Side-chain replacements in an antibody Fv modelled against a PIN domain-containing protein

The target is a PIN domain-containing protein from Acidobacteriota: MNIYLDACCLNRLTDDQNQPRIREEAAAVERVFKLVRDGTVQWISSDALADEIDRNPDLERKSGNVALLALASEIIEENDQIAHRAKALHKAGYGVFDALHLACAEAARVDVMLTTDDRFVRKASRGDGRPRVAVRNPLFWSQENSP

The starting Fv, with VH and VL each numbered sequentially, is: VH: EVQLQQSGPELVKPGASVKMSCKASGYTFTSFYVHWVKQKPGQGLEWIGYIDPSNGETKYNEKFKGKATLTSDKSSSTAYMELSSLTSEDSAVYYCARGDTMKYWGQGTLVTVSA VL: DIVMTQSPATLSVTPGDRVSLSCRASQSVDFDLHWYRQKSHESPRLLIKYALIRASGIPSRFSGSGSGSDFTLSINSVEPEDVGVYYCQNSYDVPYTFGSGTKLEIK

Co-folded model of the target and the binder:
Amino acid sequence: MNIYLDACCLNRLTDDQNQPRIREEAAAVERVFKLVRDGTVQWISSDALADEIDRNPDLERKSGNVALLALASEIIEENDQIAHRAKALHKAGYGVFDALHLACAEAARVDVMLTTDDRFVRKASRGDGRPRVAVRNPLFWSQENSP
Amino acid sequence: EVQLQQSGPELVKPGASVKMSCKASGYTFTSFYVHWVKQKPGQGLEWIGYIDPSNGETKYNEKFKGKATLTSDKSSSTAYMELSSLTSEDSAVYYCARGDTMKYWGQGTLVTVSA
Amino acid sequence: DIVMTQSPATLSVTPGDRVSLSCRASQSVDFDLHWYRQKSHESPRLLIKYALIRASGIPSRFSGSGSGSDFTLSINSVEPEDVGVYYCQNSYDVPYTFGSGTKLEIK
């Protein structure tokens, strides 16, 4: 099983844990990384995620996310087909990074894309831009894919 | 490593044609457009057009239609630009660049049109 | 054709200064706007793609902002190596026009 993670999944691990939903999502993301480390799922990432991580002004968070990115089994390069698909998704209402991530996930033909951004999940579930990959919150996805 | 290696400088007479090359390596040639850009000495950048190597489709800046012809060869991973009916206004450095974001650039081909 | 207007034409600064370079499109180009720096006798180098995203290997002092028709490239602490000409370019519609450039100089 191949998965794609966006930056907010990674960031959840270092977000302020004062809110119960954030703690639950962080625990879910940790379960996803356990599956990646033990080889149960393969994380396919992209240079779009690497670029987004590099933008982060918080050096501790950036450093941690760079270390997490090393767990990806593949890092795909954005090509012009990905870029054109991302433009179409952006015109359908996705943010610039969200559109790039979804286009990369589609090009990699992953089984699911995971994000803690519920707006992103809702847009994809409505069919905005006709996504070719399911977009799920790791909280619910990890419950379905745990023993 | 991604590289775009352009052909060497050209000294040509007015009225002639010149065909220059841009050999790509380090990536899947058909996955990215190849753009061509003109820069006259001491001046800015001017977009000429692109070619999609996967199917041979081209788009041109209207200013360069009839002047520039873009082609590519999948088997050699090489893009070409031919400039016809050369005048002194065509004296410039010509760059190839990969993809719509132009992340990788060739080193440029200097064309000098001199009587 | 979409006209890309850059200002100022020349910017003379002292190392350590924060600078902002402006690019204005004659019509909306959404986020299809890229920034390049060209040093003397070199090919242009991509700095920022899609208005906002720093290209890999570009120092964190560079950032991009804006959307639609008004864009800004910011350098939060200019270094001597940043001398060169900065171009914006649209990739929204053919022709993919460049701006006229902003020359960055050190005093």

Nothing here is measured in a laboratory; all structures and outcomes are computed.

The first variant carries VH D100Y, in CDR-H3, and predicted binding is greatly improved. VH Asp100 hydrogen-bonds to the target's His84 but places its negative charge beside the target's Asp80. Tyrosine keeps the backbone hydrogen bond to Asp80, packs against Asp80, Ala83 and His84, and hydrogen-bonds to Lys87. Nearby, VH Ser31 and VH His35 gain hydrogen bonds to the target's Asn79 and Asp80, respectively. Relief of repulsion and fuller coverage of the helix probably both contribute. This variant becomes the parent sequence.

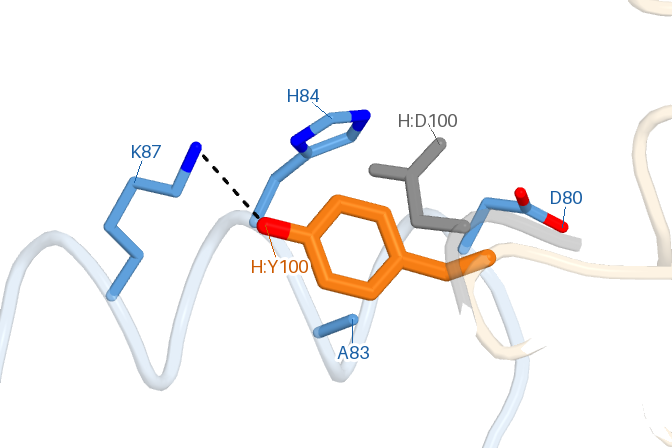
VH D100Y beside target Asp80, Ala83, His84 and Lys87, with the old side chain gray, the new one orange and target residues blue. These views use one predicted model apiece and draw its polar contacts as dashes; a bond that most other predictions lack is treated as absent in the text.

VH Y33K, in CDR-H1, is inferior to that parent by the score. Lysine retains the backbone hydrogen bond and packing to the target's Asp80, but forms no salt bridge and misses the ring's contact with His84. The hydrogen bonds from VH Ser31 and VH His35 also disappear, as does the packing of VH Tyr100 on Asp80, suggesting that the ring supports its neighbours.

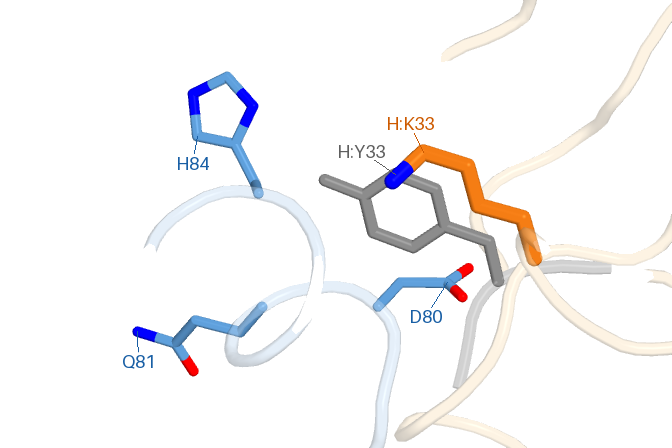
VH Y33K with target Asp80, Gln81 and His84.

With VH Y33Q, predicted binding is sharply reduced. Glutamine likewise holds the target's Asp80 while losing His84, and the same neighbouring contacts go. A new contact between VL Arg54 and the target's Arg55 apparently compensates little.

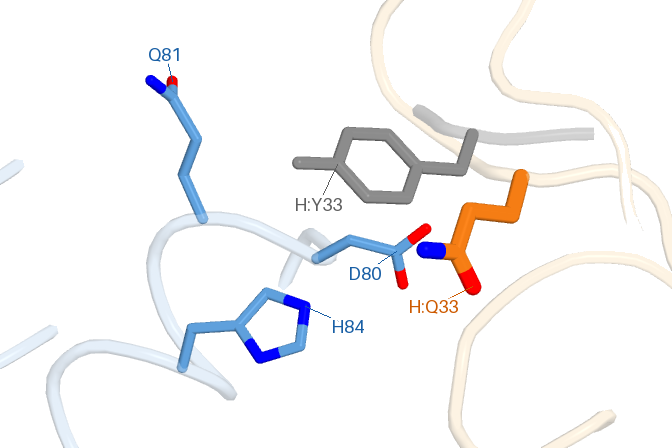
VH Y33Q with target Asp80, Gln81 and His84.

VL R54P, in CDR-L2, is strongly disfavored by the calculation. The arginine forms a salt bridge with the target's Asp54, despite lying near the like-charged Lys62. Proline merely rests against Arg55, and VL Tyr50 loses contact with the target's Leu100. The missing charge pair is a likely cause, although proline may also distort the loop.

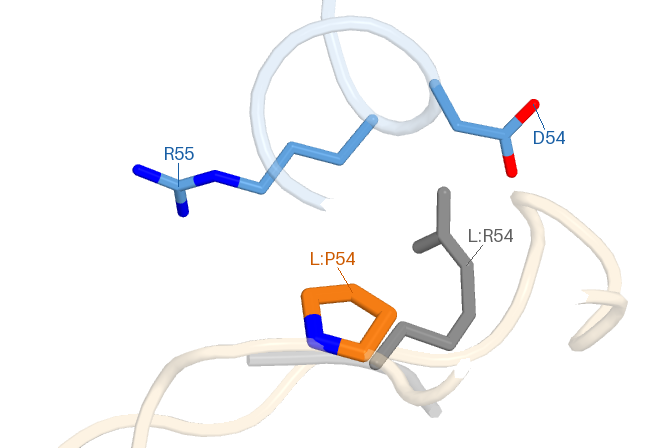
VL R54P with target Asp54 and Arg55.

The CDR-H1 replacement VH F32S is far inferior by the score. Phenylalanine lies against the target loop formed by Glu77, Glu78 and Asn79, a surface that serine is probably too small to cover. The variant yields no reliable model of the complex, so its contacts cannot be compared.

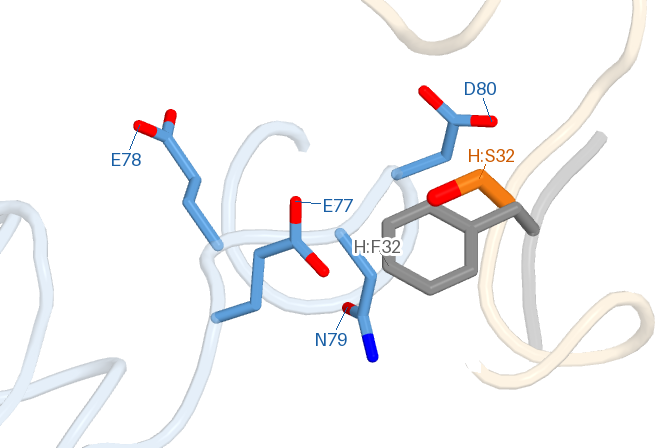
VH F32S with target Glu77, Glu78, Asn79 and Asp80.

For VH Y33S, predicted binding is greatly reduced. Serine adds a side-chain hydrogen bond to the target's Asp80 but gives up the ring's packing on Asp80 and His84. Its neighbours rearrange: VH Ser31 shifts its bond from Asn79 to Asp80, VH His35 releases Asp80, and VH Tyr100 trades its backbone bond to Asp80 for a hydrogen bond to His84. New polar contacts seem a poor substitute for the ring.

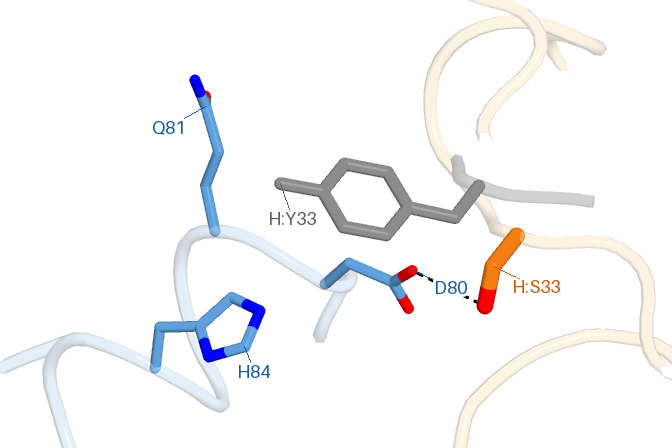
VH Y33S with target Asp80, Gln81 and His84.

VL Y50D, in CDR-L2, is disfavored by the calculation. Tyrosine hydrogen-bonds to the target's Glu78 and packs against Glu78 and Leu100, whereas aspartate only brings a like charge close to Glu78. VH Tyr100 picks up Glu78 but loses its packing on His84, and the salt bridge from VL Arg54 breaks. Repulsion and lost packing plausibly unsettle both chains.

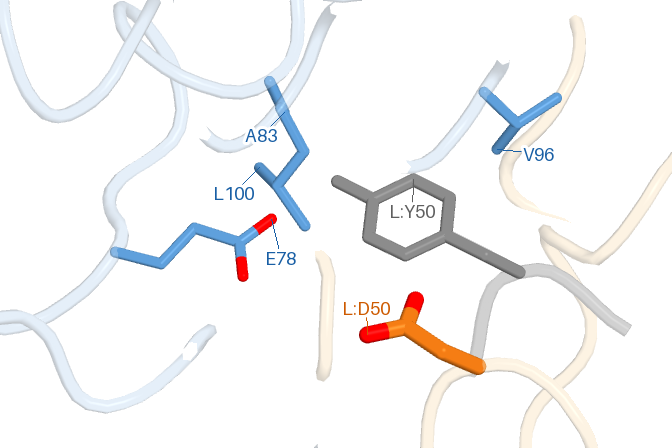
VL Y50D with target Glu78, Ala83, Val96 and Leu100.

VL Y92F, in CDR-L3, leaves predicted binding essentially unchanged. The backbone hydrogen bond to the target's Lys87 persists, and the ring packs on Lys87 instead of Lys91. The hydroxyl appears dispensable, and the parent sequence is retained.

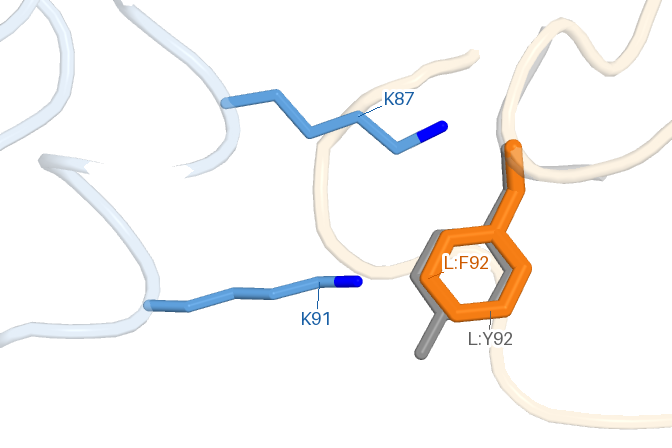
VL Y92F with target Lys87 and Lys91.

The variant VH Y33L is far inferior by the score. Leucine keeps the contacts with the target's Asp80 but not His84, and VH Ser31, VH His35 and VH Tyr100 suffer the same losses as with lysine. Hydrophobicity alone thus seems insufficient, which points to the size and flat shape of tyrosine.

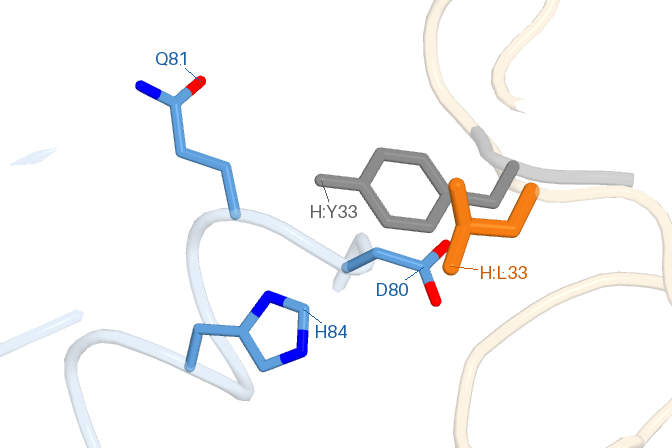
VH Y33L with target Asp80, Gln81 and His84.

With VH S31Y, in CDR-H1, the score is about level. Tyrosine preserves the backbone hydrogen bond to the target's Asn79, packs on that residue and hydrogen-bonds to the backbone of Glu77. The contacts do not explain why these additions bring no gain, and the replacement is not kept.

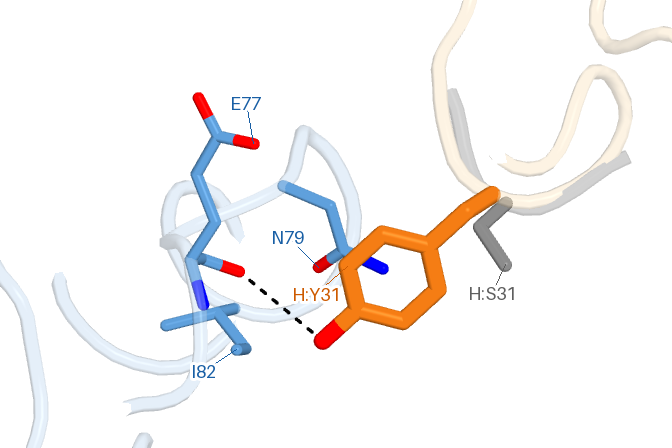
VH S31Y with target Glu77, Asn79 and Ile82.

VH G99A, in CDR-H3, is neither favored nor disfavored. Glycine and alanine both only graze the target's Asp80, although VH Tyr33 gains a contact with Gln81. A methyl group is apparently tolerated without being useful, and the parent keeps glycine.

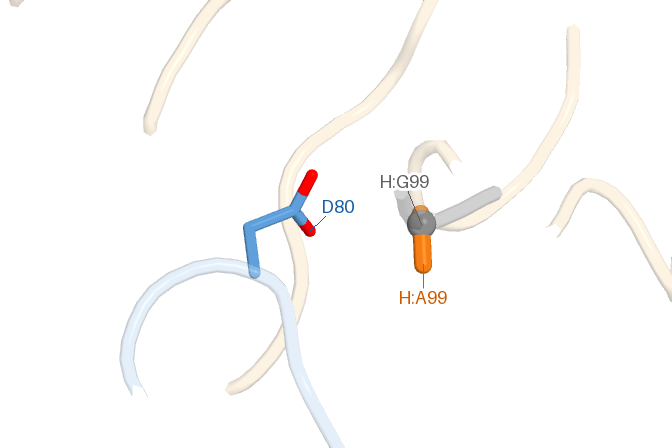
VH G99A with target Asp80.

Under VH F32R, predicted binding is severely reduced. A positive charge might seem suited to the target's Glu77 and Glu78, against which phenylalanine packs, yet the complex can no longer be modelled with confidence. Together with the serine result, this suggests a need for nonpolar bulk.

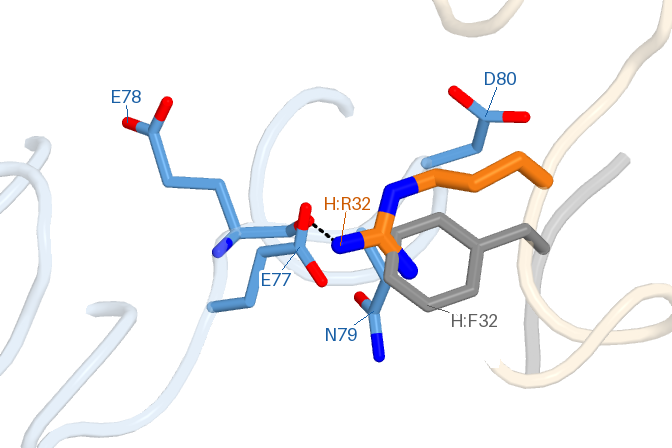
VH F32R with target Glu77, Glu78, Asn79 and Asp80.

VL L52Y, in CDR-L2, is superior by the score. Leucine contributes only a backbone hydrogen bond to the target's Arg55. Tyrosine keeps it and also packs against Arg55, Val96 and Phe97, so the larger ring probably covers a hydrophobic patch that leucine leaves unused. It joins VH D100Y in the parent sequence.

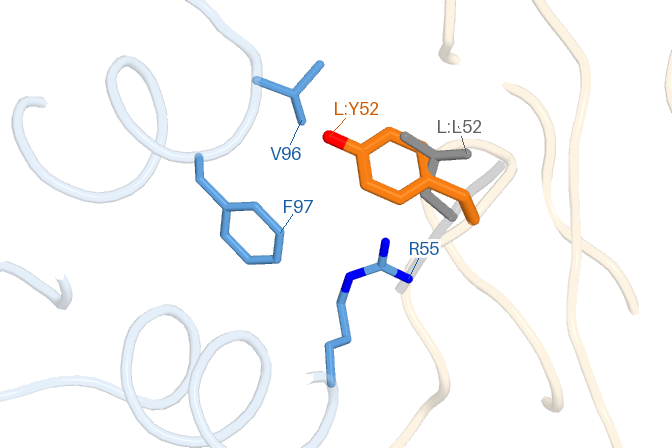
VL L52Y with target Arg55, Val96 and Phe97.

Introduced into this new parent, VH Y33K is again disfavored. Lysine keeps the backbone bond to the target's Asp80 but loses the packing there, and the same contacts of VH Ser31, VH His35 and VH Tyr100 vanish. Because VH Tyr33 does not pack on His84 in this parent, support of the arrangement around Asp80 is the more consistent explanation of its value.

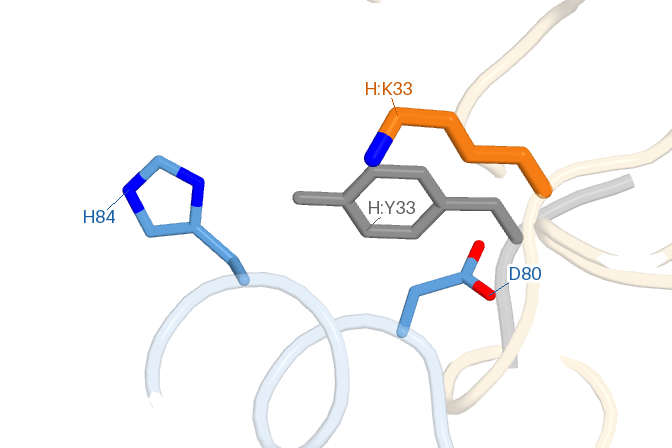
VH Y33K with target Asp80 and His84.

With VL Y92D, predicted binding is improved. Aspartate gives up the ring's packing on the target's Lys91, keeps the backbone hydrogen bond to Lys87 and adds a salt bridge to that lysine. Since phenylalanine makes no difference here, the complementary charge is the likely benefit. The replacement is carried into the parent sequence.

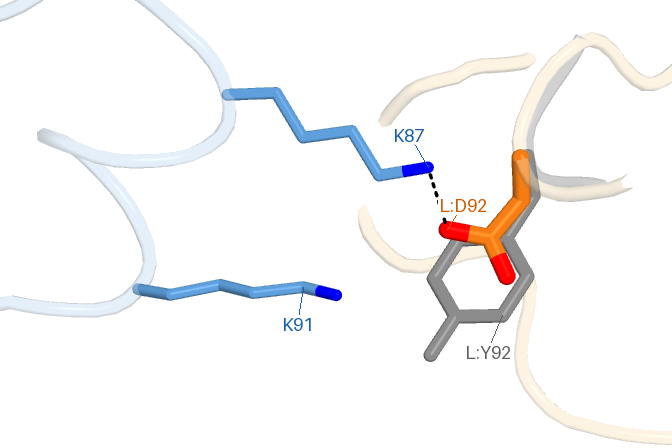
VL Y92D with target Lys87 and Lys91.

VH F32I is inferior by the score. Isoleucine packs on the target's Glu77 and Asn79, just as phenylalanine does in this parent, so the contacts do not account for the decline. The penalty is smaller than with serine or arginine, consistent with a nonpolar side chain partly standing in for the ring.

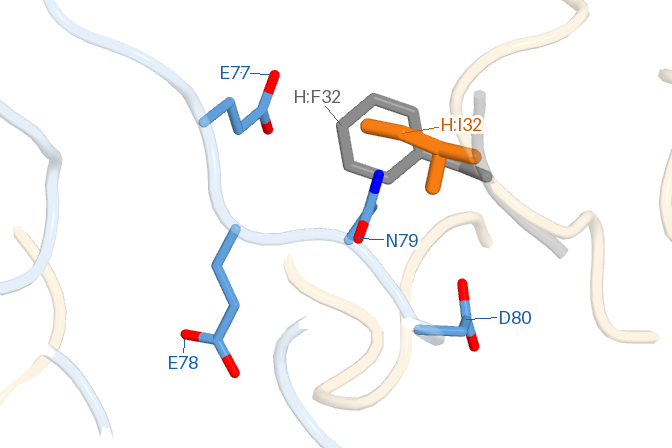
VH F32I with target Glu77, Glu78, Asn79 and Asp80.

The best design combines VH D100Y, VL L52Y and VL Y92D. It is far superior to the starting Fv by the score, and its interface is modelled with confidence.

Its sequence is: VH: EVQLQQSGPELVKPGASVKMSCKASGYTFTSFYVHWVKQKPGQGLEWIGYIDPSNGETKYNEKFKGKATLTSDKSSSTAYMELSSLTSEDSAVYYCARGYTMKYWGQGTLVTVSA VL: DIVMTQSPATLSVTPGDRVSLSCRASQSVDFDLHWYRQKSHESPRLLIKYAYIRASGIPSRFSGSGSGSDFTLSINSVEPEDVGVYYCQNSDDVPYTFGSGTKLEIK

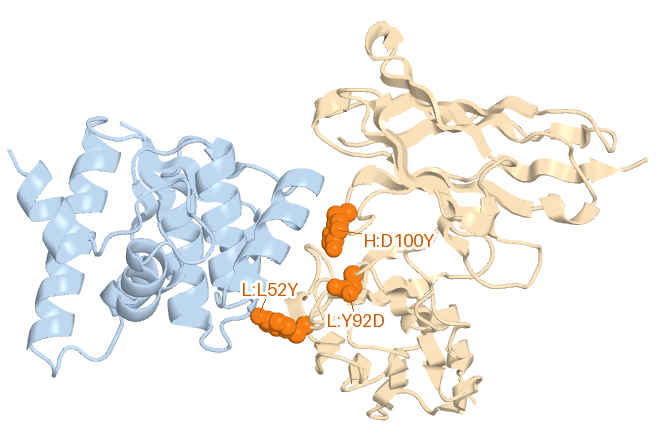
The final complex, with the target pale blue, the binder pale orange and the side chains that differ from the start as orange spheres.

The predictions favor aromatic side chains over the target's acidic stretch from Glu77 to Asp80 and the helix that follows. VH Phe32 covers Glu77 and Asn79, VH Tyr33 and VH Tyr100 meet Asp80, with the latter extending to Ala83 and His84, and VL Tyr50 spans Glu78 and Leu100. Another ring, VL Tyr52, suits the patch at Val96 and Phe97. Charge is favored where it forms a salt bridge, as VL Arg54 does with the target's Asp54 and VL Asp92 with Lys87. The salt bridges from VH Arg98 to Glu77, VL Lys49 to Asp51 and VL Asp32 to Lys87 fit this pattern but are untested. VH positions 31 and 99 tolerate the replacements tried. The calculation disfavors acidic side chains beside the target's Glu78 or Asp80, proline at VL position 54, and every nonaromatic replacement tried at VH positions 32 and 33, even those whose positive charge seems to match the surface.